# Design review: a minibinder against ribosomal silencing factor RsfS

Target, RsfS from Prevotellaceae (possibly one domain of it): MEETKQLVDIITEGIQEKKGSGIVIADLRGIEGSIANYFVICQGSSPAQVEAIAESVSDFARKKAGEKPVNVAGLGNDQWVAIDYVDVLVHIFQPETRAFYDLENLWEDAPLTKIADID

Starting binder, 65 residues: SIEELFKELWDLLREAVKNGSEEAFDKAIEIYNELVKIAKGYGEMLKIIYKILLAVYKRKFKRRQ

This is the structural model for those sequences.
Amino acid sequence: MEETKQLVDIITEGIQEKKGSGIVIADLRGIEGSIANYFVICQGSSPAQVEAIAESVSDFARKKAGEKPVNVAGLGNDQWVAIDYVDVLVHIFQPETRAFYDLENLWEDAPLTKIADID
Amino acid sequence: SIEELFKELWDLLREAVKNGSEEAFDKAIEIYNELVKIAKGYGEMLKIIYKILLAVYKRKFKRRQ
Repeated sequence: MEETKQLVDIITEGIQEKKGSGIVIADLRGIEGSIANYFVICQGSSPAQVEAIAESVSDFARKKAGEKPVNVAGLGNDQWVAIDYVDVLVHIFQPETRAFYDLENLWEDAPLTKIADID
Repeated sequence: SIEELFKELWDLLREAVKNGSEEAFDKAIEIYNELVKIAKGYGEMLKIIYKILLAVYKRKFKRRQ
């Protein structure tokens, strides 16, 4: 299994640990150059949940994949938190902000995998 | 305002993607460059947005280089 695919799976677990929802994985490997291979997009219902999800993703990536992000944006405001792992960009939104940015539609022609929410 | 510029950037970016409009994409880039000059405290988010802009360019417009 590719290290990048393993990271995506670990990130998904971190999101689920804090009940993040609407998980969508966009496969961008068809894009030439130095851009990320995957976007992982999800949501939390409140600023507190968004921040908890971001902490969980960072913790899971660090402990299980040995990965540290090169950039984290949006903490404190928690409307849109982005965590940059170079080959994987994680996007954690509040619902209204997710609807506005609509990142999934930028990649409409890329393969999208939807992960069912857990209770 | 800075918030209005982010909103306009994203509206233009979505327009560029939906309609294949290089003109709308170029306008989004102009707004991005303005934000880089004036949006103090947004450096980390602007780095993320840069990567998104590059991905859109390479996926939707790259063959026009």

Binder helix 1 lies against a largely helical stretch of the target, from Phe100 to Leu106. Helix 3 crosses the target's sheet, including Trp80, Ala82 and Asp84, and reaches the loops bearing Ile31, Ile35, Trp107 and Asp109.

All structures here are computed, and whether binding rises or falls is a prediction that no measurement has checked. Each step is compared with the parent sequence, the best design up to that point.

## Helix 1 and the sheet-facing part of helix 3

Step 1 is K7Y, replacing a binder lysine that rests on target Phe100. Predicted binding is essentially unchanged, and the starting design remains the parent sequence. Tyrosine meets the same ring, which suggests that an aromatic partner offers little beyond what lysine's aliphatic stem provides.

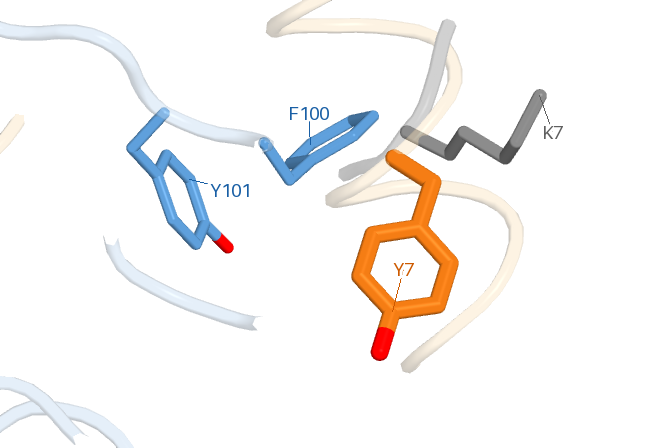
K7Y beside target Phe100 and Tyr101, with the old side chain in gray, the new one in orange and target residues in blue. Only one of the repeated predictions is pictured each time, with dashes for its possible hydrogen bonds; the discussion ignores those that don't recur across predictions.

Step 2, K51S, changes a lysine that lies against target Ile35 and Leu89 and forms a salt bridge with Asp84. The variant is less likely to bind, by the model. Serine reaches only Ile35, so the likely cost is the missing charge pair and the lost packing of a long side chain.

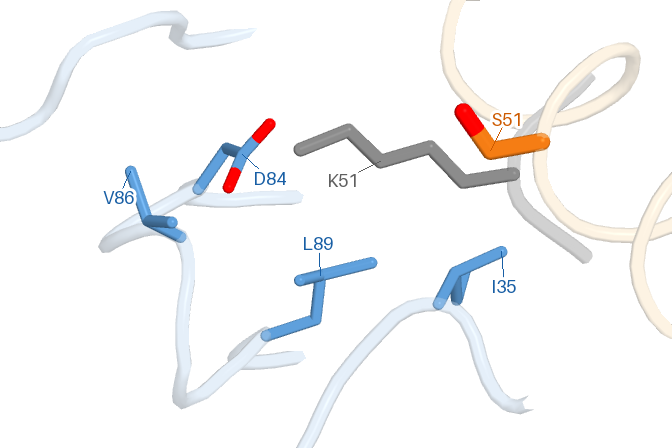
K51S with target Ile35, Asp84 and Leu89.

Step 3 combines W10F+M45W+I48Y. Binder Trp10 sits among target Trp80, Phe100, Tyr101, Leu103 and Leu106 and hydrogen-bonds to the Tyr101 backbone. Binder Met45 touches target Ala73 and Trp80, and Ile48 touches target Ala82 and Asp84. The calculation strongly disfavors the combination. No reliable placement of the binder emerges, so contacts cannot explain the result or single out a substitution.

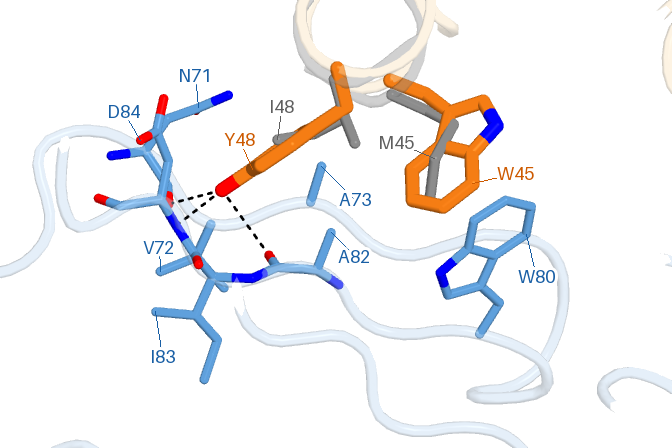
I48Y and M45W with target Ala73, Trp80, Ala82 and Asp84.

Step 4 makes I48H alone, at the isoleucine over target Ala82 and Asp84. Predicted binding is reduced. Histidine touches target Trp80, Ala82 and Leu89 and hydrogen-bonds to His91, while binder Ile52 loses target Phe39. The new bond may not repay the cost of burying a polar ring on a mostly nonpolar surface.

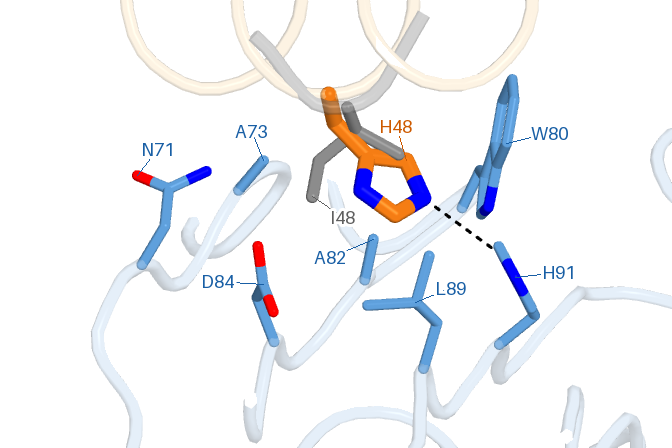
I48H with target Trp80, Ala82, Leu89 and His91.

Step 5, W10M+R14M+I48H, pairs that substitution with changes to binder Trp10, in its hydrophobic cluster, and Arg14, which bonds to the backbone of target Phe100. The set is predicted to impair binding severely. Met10 retains only target Tyr101, Met14 lies on target Asp102, Asn105 and Leu106, and His48 again bonds to target His91. Since I48H alone costs less, the helix 1 changes probably add to the penalty.

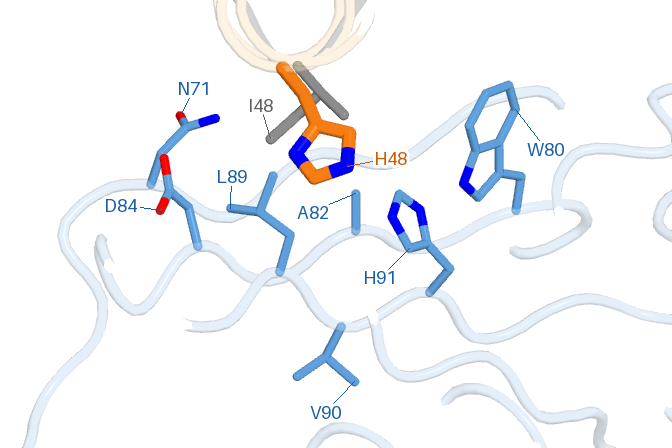
I48H in the combined variant, with target Ala82, Leu89 and His91.

## The Asp109 edge and the center of the site

Step 6 is K60R, at a binder lysine that forms a salt bridge with target Asp109. The calculation has no clear preference, and lysine stays. Arginine makes no lasting contact with the target, so this peripheral salt bridge appears to be worth little.

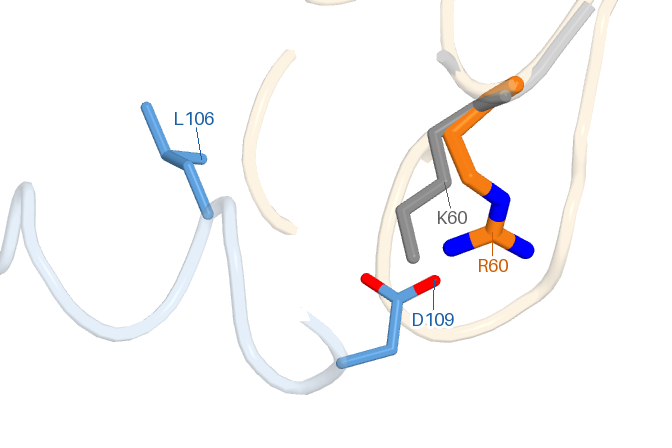
K60R near target Leu106 and Asp109.

Step 7, W10A, removes the indole that spans target Trp80 and the surface from Phe100 to Leu106. The substitution is disfavored by the calculation. Alanine touches only target Tyr101 and makes no hydrogen bond to it. Binder Arg14 and Ile52 pick up nearby contacts, but these apparently cannot replace a large buried ring.

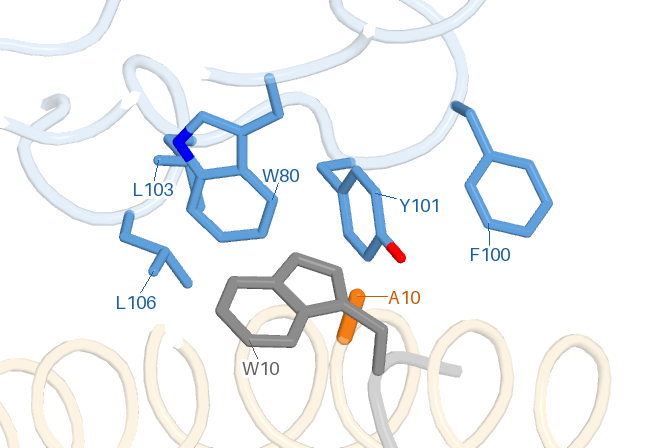
W10A with target Trp80, Phe100, Tyr101, Leu103 and Leu106.

Step 8, K51A, returns to the lysine paired with target Asp84 and lying on Ile35 and Leu89. Predicted binding is greatly reduced. Like serine, alanine keeps only Ile35, which supports a need for length and positive charge here. The contacts do not clearly explain why alanine fares worse than serine.

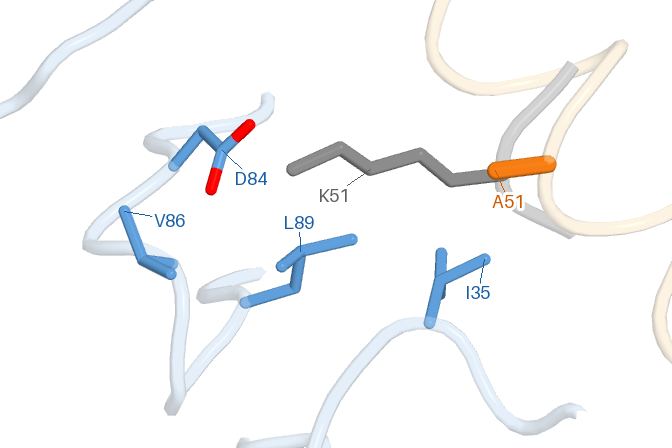
K51A with target Ile35, Asp84 and Leu89.

Step 9 makes I52L, where isoleucine meets target Phe39 and Trp80. The variant is about as likely to bind as the parent sequence, by the model, and is not adopted. Leucine keeps both partners and adds target Trp107. This aromatic patch seems to accept either branched aliphatic shape.

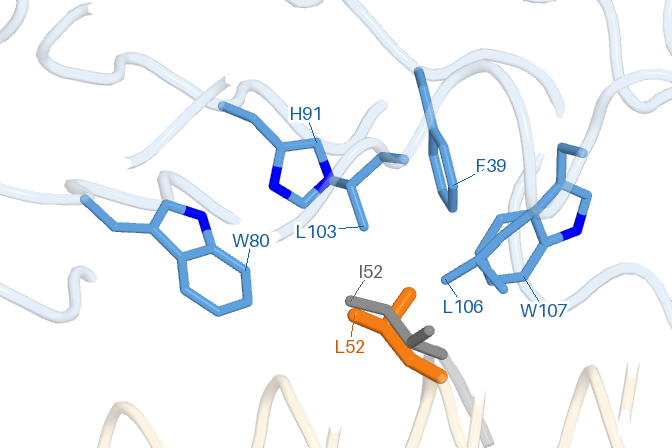
I52L among target Phe39, Trp80 and Trp107.

Step 10 is L13V+R14L+L54S. Leu13 touches target Leu106, Arg14 bonds to the target Phe100 backbone, and Leu54 has no consistent partner. Predicted binding is about the same, and none of the substitutions is kept. Val13 only grazes Leu106, Leu14 rests on target Asp102, and Ser54 brushes target Ile35. These positions look tolerant, although opposing effects could cancel.

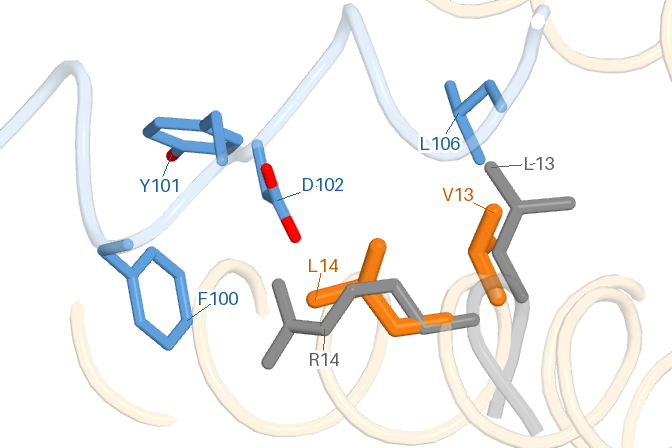
R14L and L13V with target Phe100, Asp102 and Leu106.

## The Ser34 loop and the rim of the site

Step 11, A55E, replaces a binder alanine in contact with target Trp107. Predicted binding is improved, and Glu55 enters the parent sequence. Glutamate stays against Trp107 while hydrogen-bonding to target Ser34 and the Ile35 backbone, and binder Arg59 gains a bond to the backbone of target Leu28. The carboxylate probably helps by reaching loop donors that a methyl group cannot satisfy.

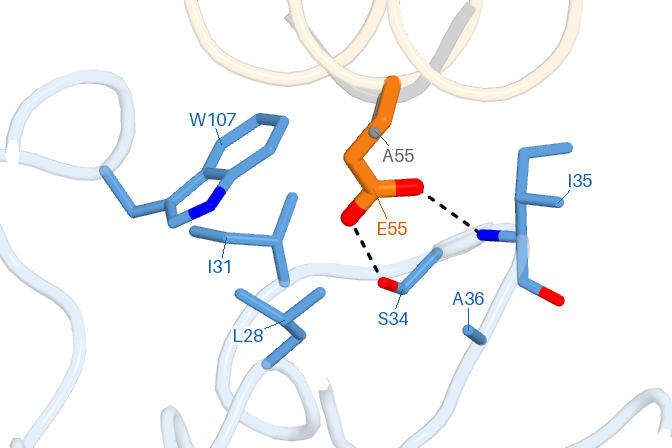
A55E with target Ser34, Ile35 and Trp107.

Step 12 applies D11T+R14K+E44D. Asp11 skims target Phe100, while Arg14 lies against that residue and bonds to its backbone. Glu44 touches target Asn71, Val72 and Ala73, bonding to Asn71 through its own backbone. The calculation favors the set, and all three substitutions join Glu55 in the parent sequence. Thr11 still skims Phe100, Lys14 keeps the hydrogen bond without the packing, and Asp44 keeps everything except Val72. These small differences do not explain the gain, and no one substitution can be credited.

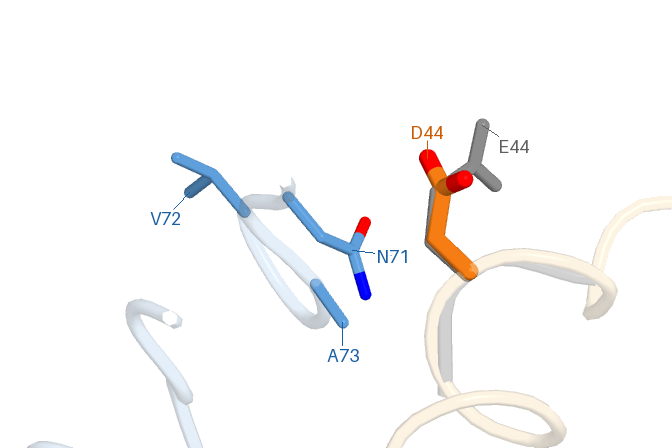
E44D beside target Asn71, Val72 and Ala73.

## Around target Trp107

Step 13 is V56I, enlarging a binder valine that touches target Trp107. Predicted binding is effectively unchanged, so valine stays. Isoleucine meets the same ring, and its extra carbon apparently finds nothing further to cover.

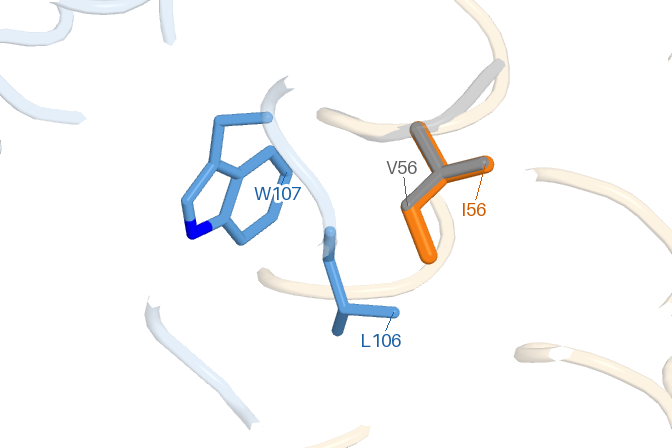
V56I with target Leu106 and Trp107.

Step 14, R59Y, replaces an arginine that lies along target Leu28, Ile31 and Trp107, bonds to the Leu28 backbone and forms a salt bridge with Asp109. The substitution is predicted to impair binding. Tyrosine keeps Ile31 and Trp107 and hydrogen-bonds to target Glu108 and Asp109, giving up Leu28 and the salt bridge. Binder Val56 also loses target Trp107, so the bulky ring may disturb neighboring packing.

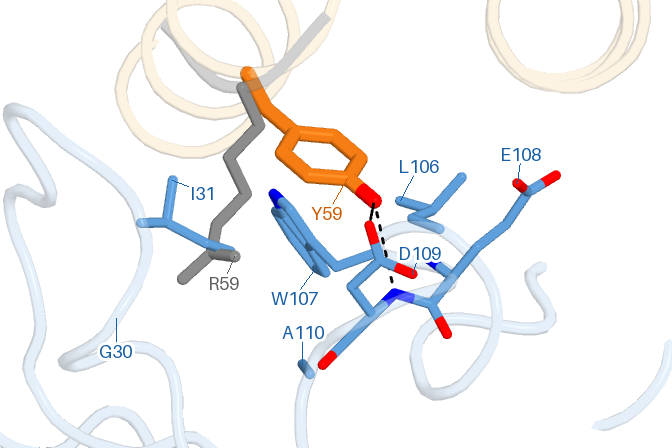
R59Y with target Ile31, Trp107, Glu108 and Asp109.

Step 15 combines K7R+D44E+E55D. Lys7 touches target Phe100, Asp44 meets target Asn71 and Ala73, and Glu55 bonds to target Ser34 and Ile35 beside Trp107. By the model, this variant is less likely to bind. Arg7 and Glu44 preserve their positions' contacts, with Glu44 regaining target Val72. Asp55 bonds to the Ile35 backbone and to Trp107 but misses Ser34. Its shorter reach is a plausible cause, though the step does not isolate it.

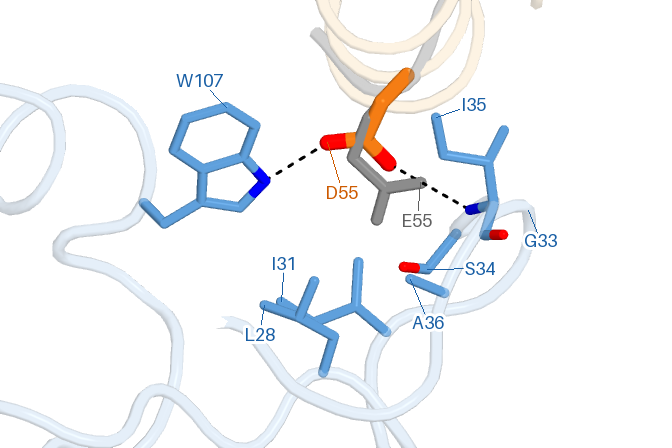
E55D with target Ser34, Ile35 and Trp107.

Step 16 is I48A+L54I+E55N. In the parent sequence, Ile48 covers target Ala82, Leu54 now touches target Ile35, and Glu55 bonds to the target's Ser34 loop. Predicted binding is sharply reduced. Ala48 hardly reaches the sheet, while Ile54 keeps Ile35. Asn55 bonds to Ser34 but not to the Ile35 backbone, and binder Arg59 loses target Leu28. A gap over the sheet and a looser hold on the loop may both contribute.

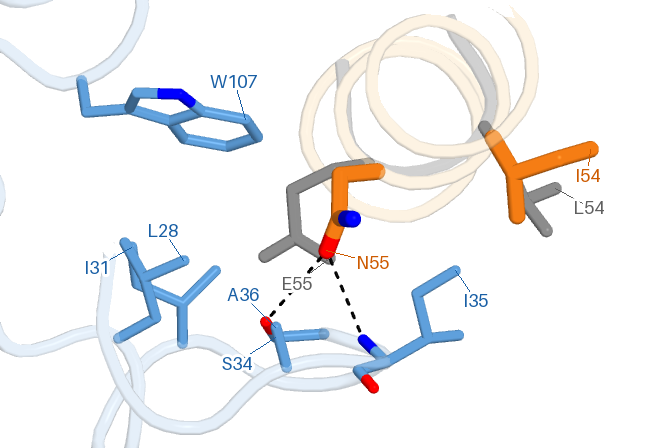
E55N and L54I with target Leu28, Ser34, Ile35 and Trp107.

Step 17, I52M, alters the isoleucine now lying among target Phe39, Trp80 and Trp107. The calculation disfavors it. Methionine keeps those partners and extends to target His91 and Leu103, but binder Arg59 loses target Leu28 and binder Leu13 loses target Leu106. Given that leucine is tolerated in an earlier parent sequence, the longer, more flexible chain may shift the fit or cost more to immobilize.

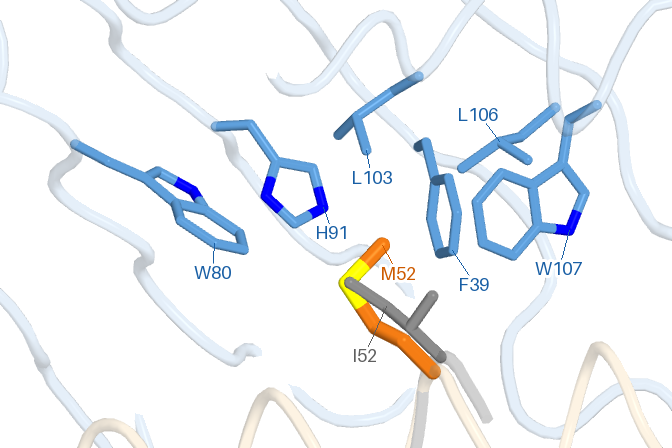
I52M among target Phe39, Trp80, His91, Leu103 and Trp107.

Step 18 makes I48V+E55Q+K58Y. Ile48 rests on target Ala82, Glu55 bonds to target Ser34 and Ile35, and Lys58 touches target Gly33 and bonds to its backbone. The combination is predicted to impair binding. Val48 keeps Ala82, and Tyr58 touches Gly33 without the hydrogen bond. Gln55 holds Ser34 but loses Ile35, and binder Arg59 again leaves target Leu28. Both amides tried at position 55 thus miss the backbone bond, suggesting that a carboxylate suits this loop better, although neither is tested alone.

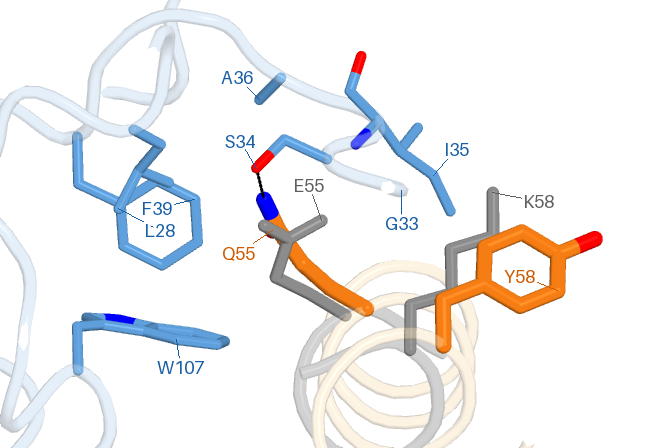
E55Q and K58Y with target Gly33, Ser34, Ile35 and Trp107.

Step 19, R59D, reverses the charge of the arginine that contacts target Leu28, Ile31 and Trp107 and pairs with Asp109. Predicted binding is roughly unchanged, and arginine stays. Aspartate retains Ile31 and Trp107 and bonds to the backbones of target Glu108 and Asp109, despite the like charge nearby. Loss of the salt bridge and of Leu28 therefore cannot by itself explain the tyrosine result, where bulk or shape is the likelier cause.

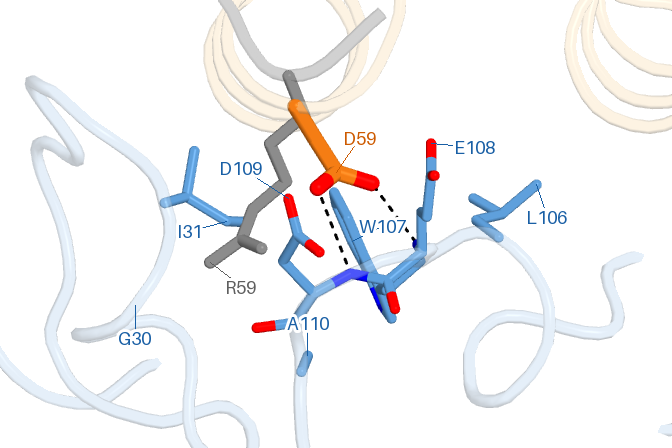
R59D with target Ile31, Trp107, Glu108 and Asp109.

## The interface as a whole

The best design carries A55E from step 11 and D11T+R14K+E44D from step 12. It is more likely to bind than the starting design, by the model, and its interface is predicted with confidence.

Final binder: SIEELFKELWTLLKEAVKNGSEEAFDKAIEIYNELVKIAKGYGDMLKIIYKILLEVYKRKFKRRQ

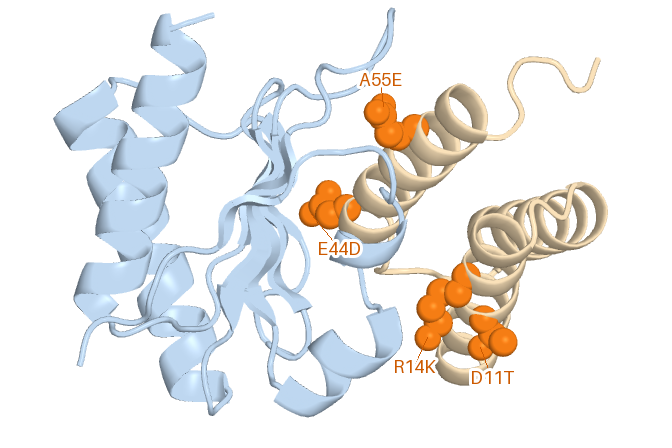
The final complex, with the target in pale blue, the binder in pale orange and the side chains that differ from the start as orange spheres.

The predictions favor a binder with a hydrophobic center and well-placed charged side chains beside it. Binder position 10 is best served by tryptophan, which fills the space between target Trp80 and the Phe100 region and bonds to the Tyr101 backbone. Position 52 suits isoleucine or leucine against target Phe39 and Trp80. Isoleucine remains the choice at position 48, over target Ala82, though histidine is the only replacement tested alone.

Among the polar contacts, the calculation favors lysine at binder position 51, long enough to pair with target Asp84, and glutamate at 55, able to engage both target Ser34 and the Ile35 backbone. Binder Thr11, Lys14 and Asp44 are supported only as a group. Positions 7, 56 and 60 tolerate the single substitutions tried, and neither salt bridge to target Asp109 appears essential.

The predictions argue against shortening binder Trp10 or Lys51, and against histidine at 48, methionine at 52 or tyrosine at 59. Every combination that replaces Glu55 is also disfavored, as is the one that puts large aromatics at 45 and 48 alongside W10F. Extra contacts alone are a poor guide on this target: binder His48 and Met52 each touch more of it than the isoleucines they replace, yet both reduce predicted binding.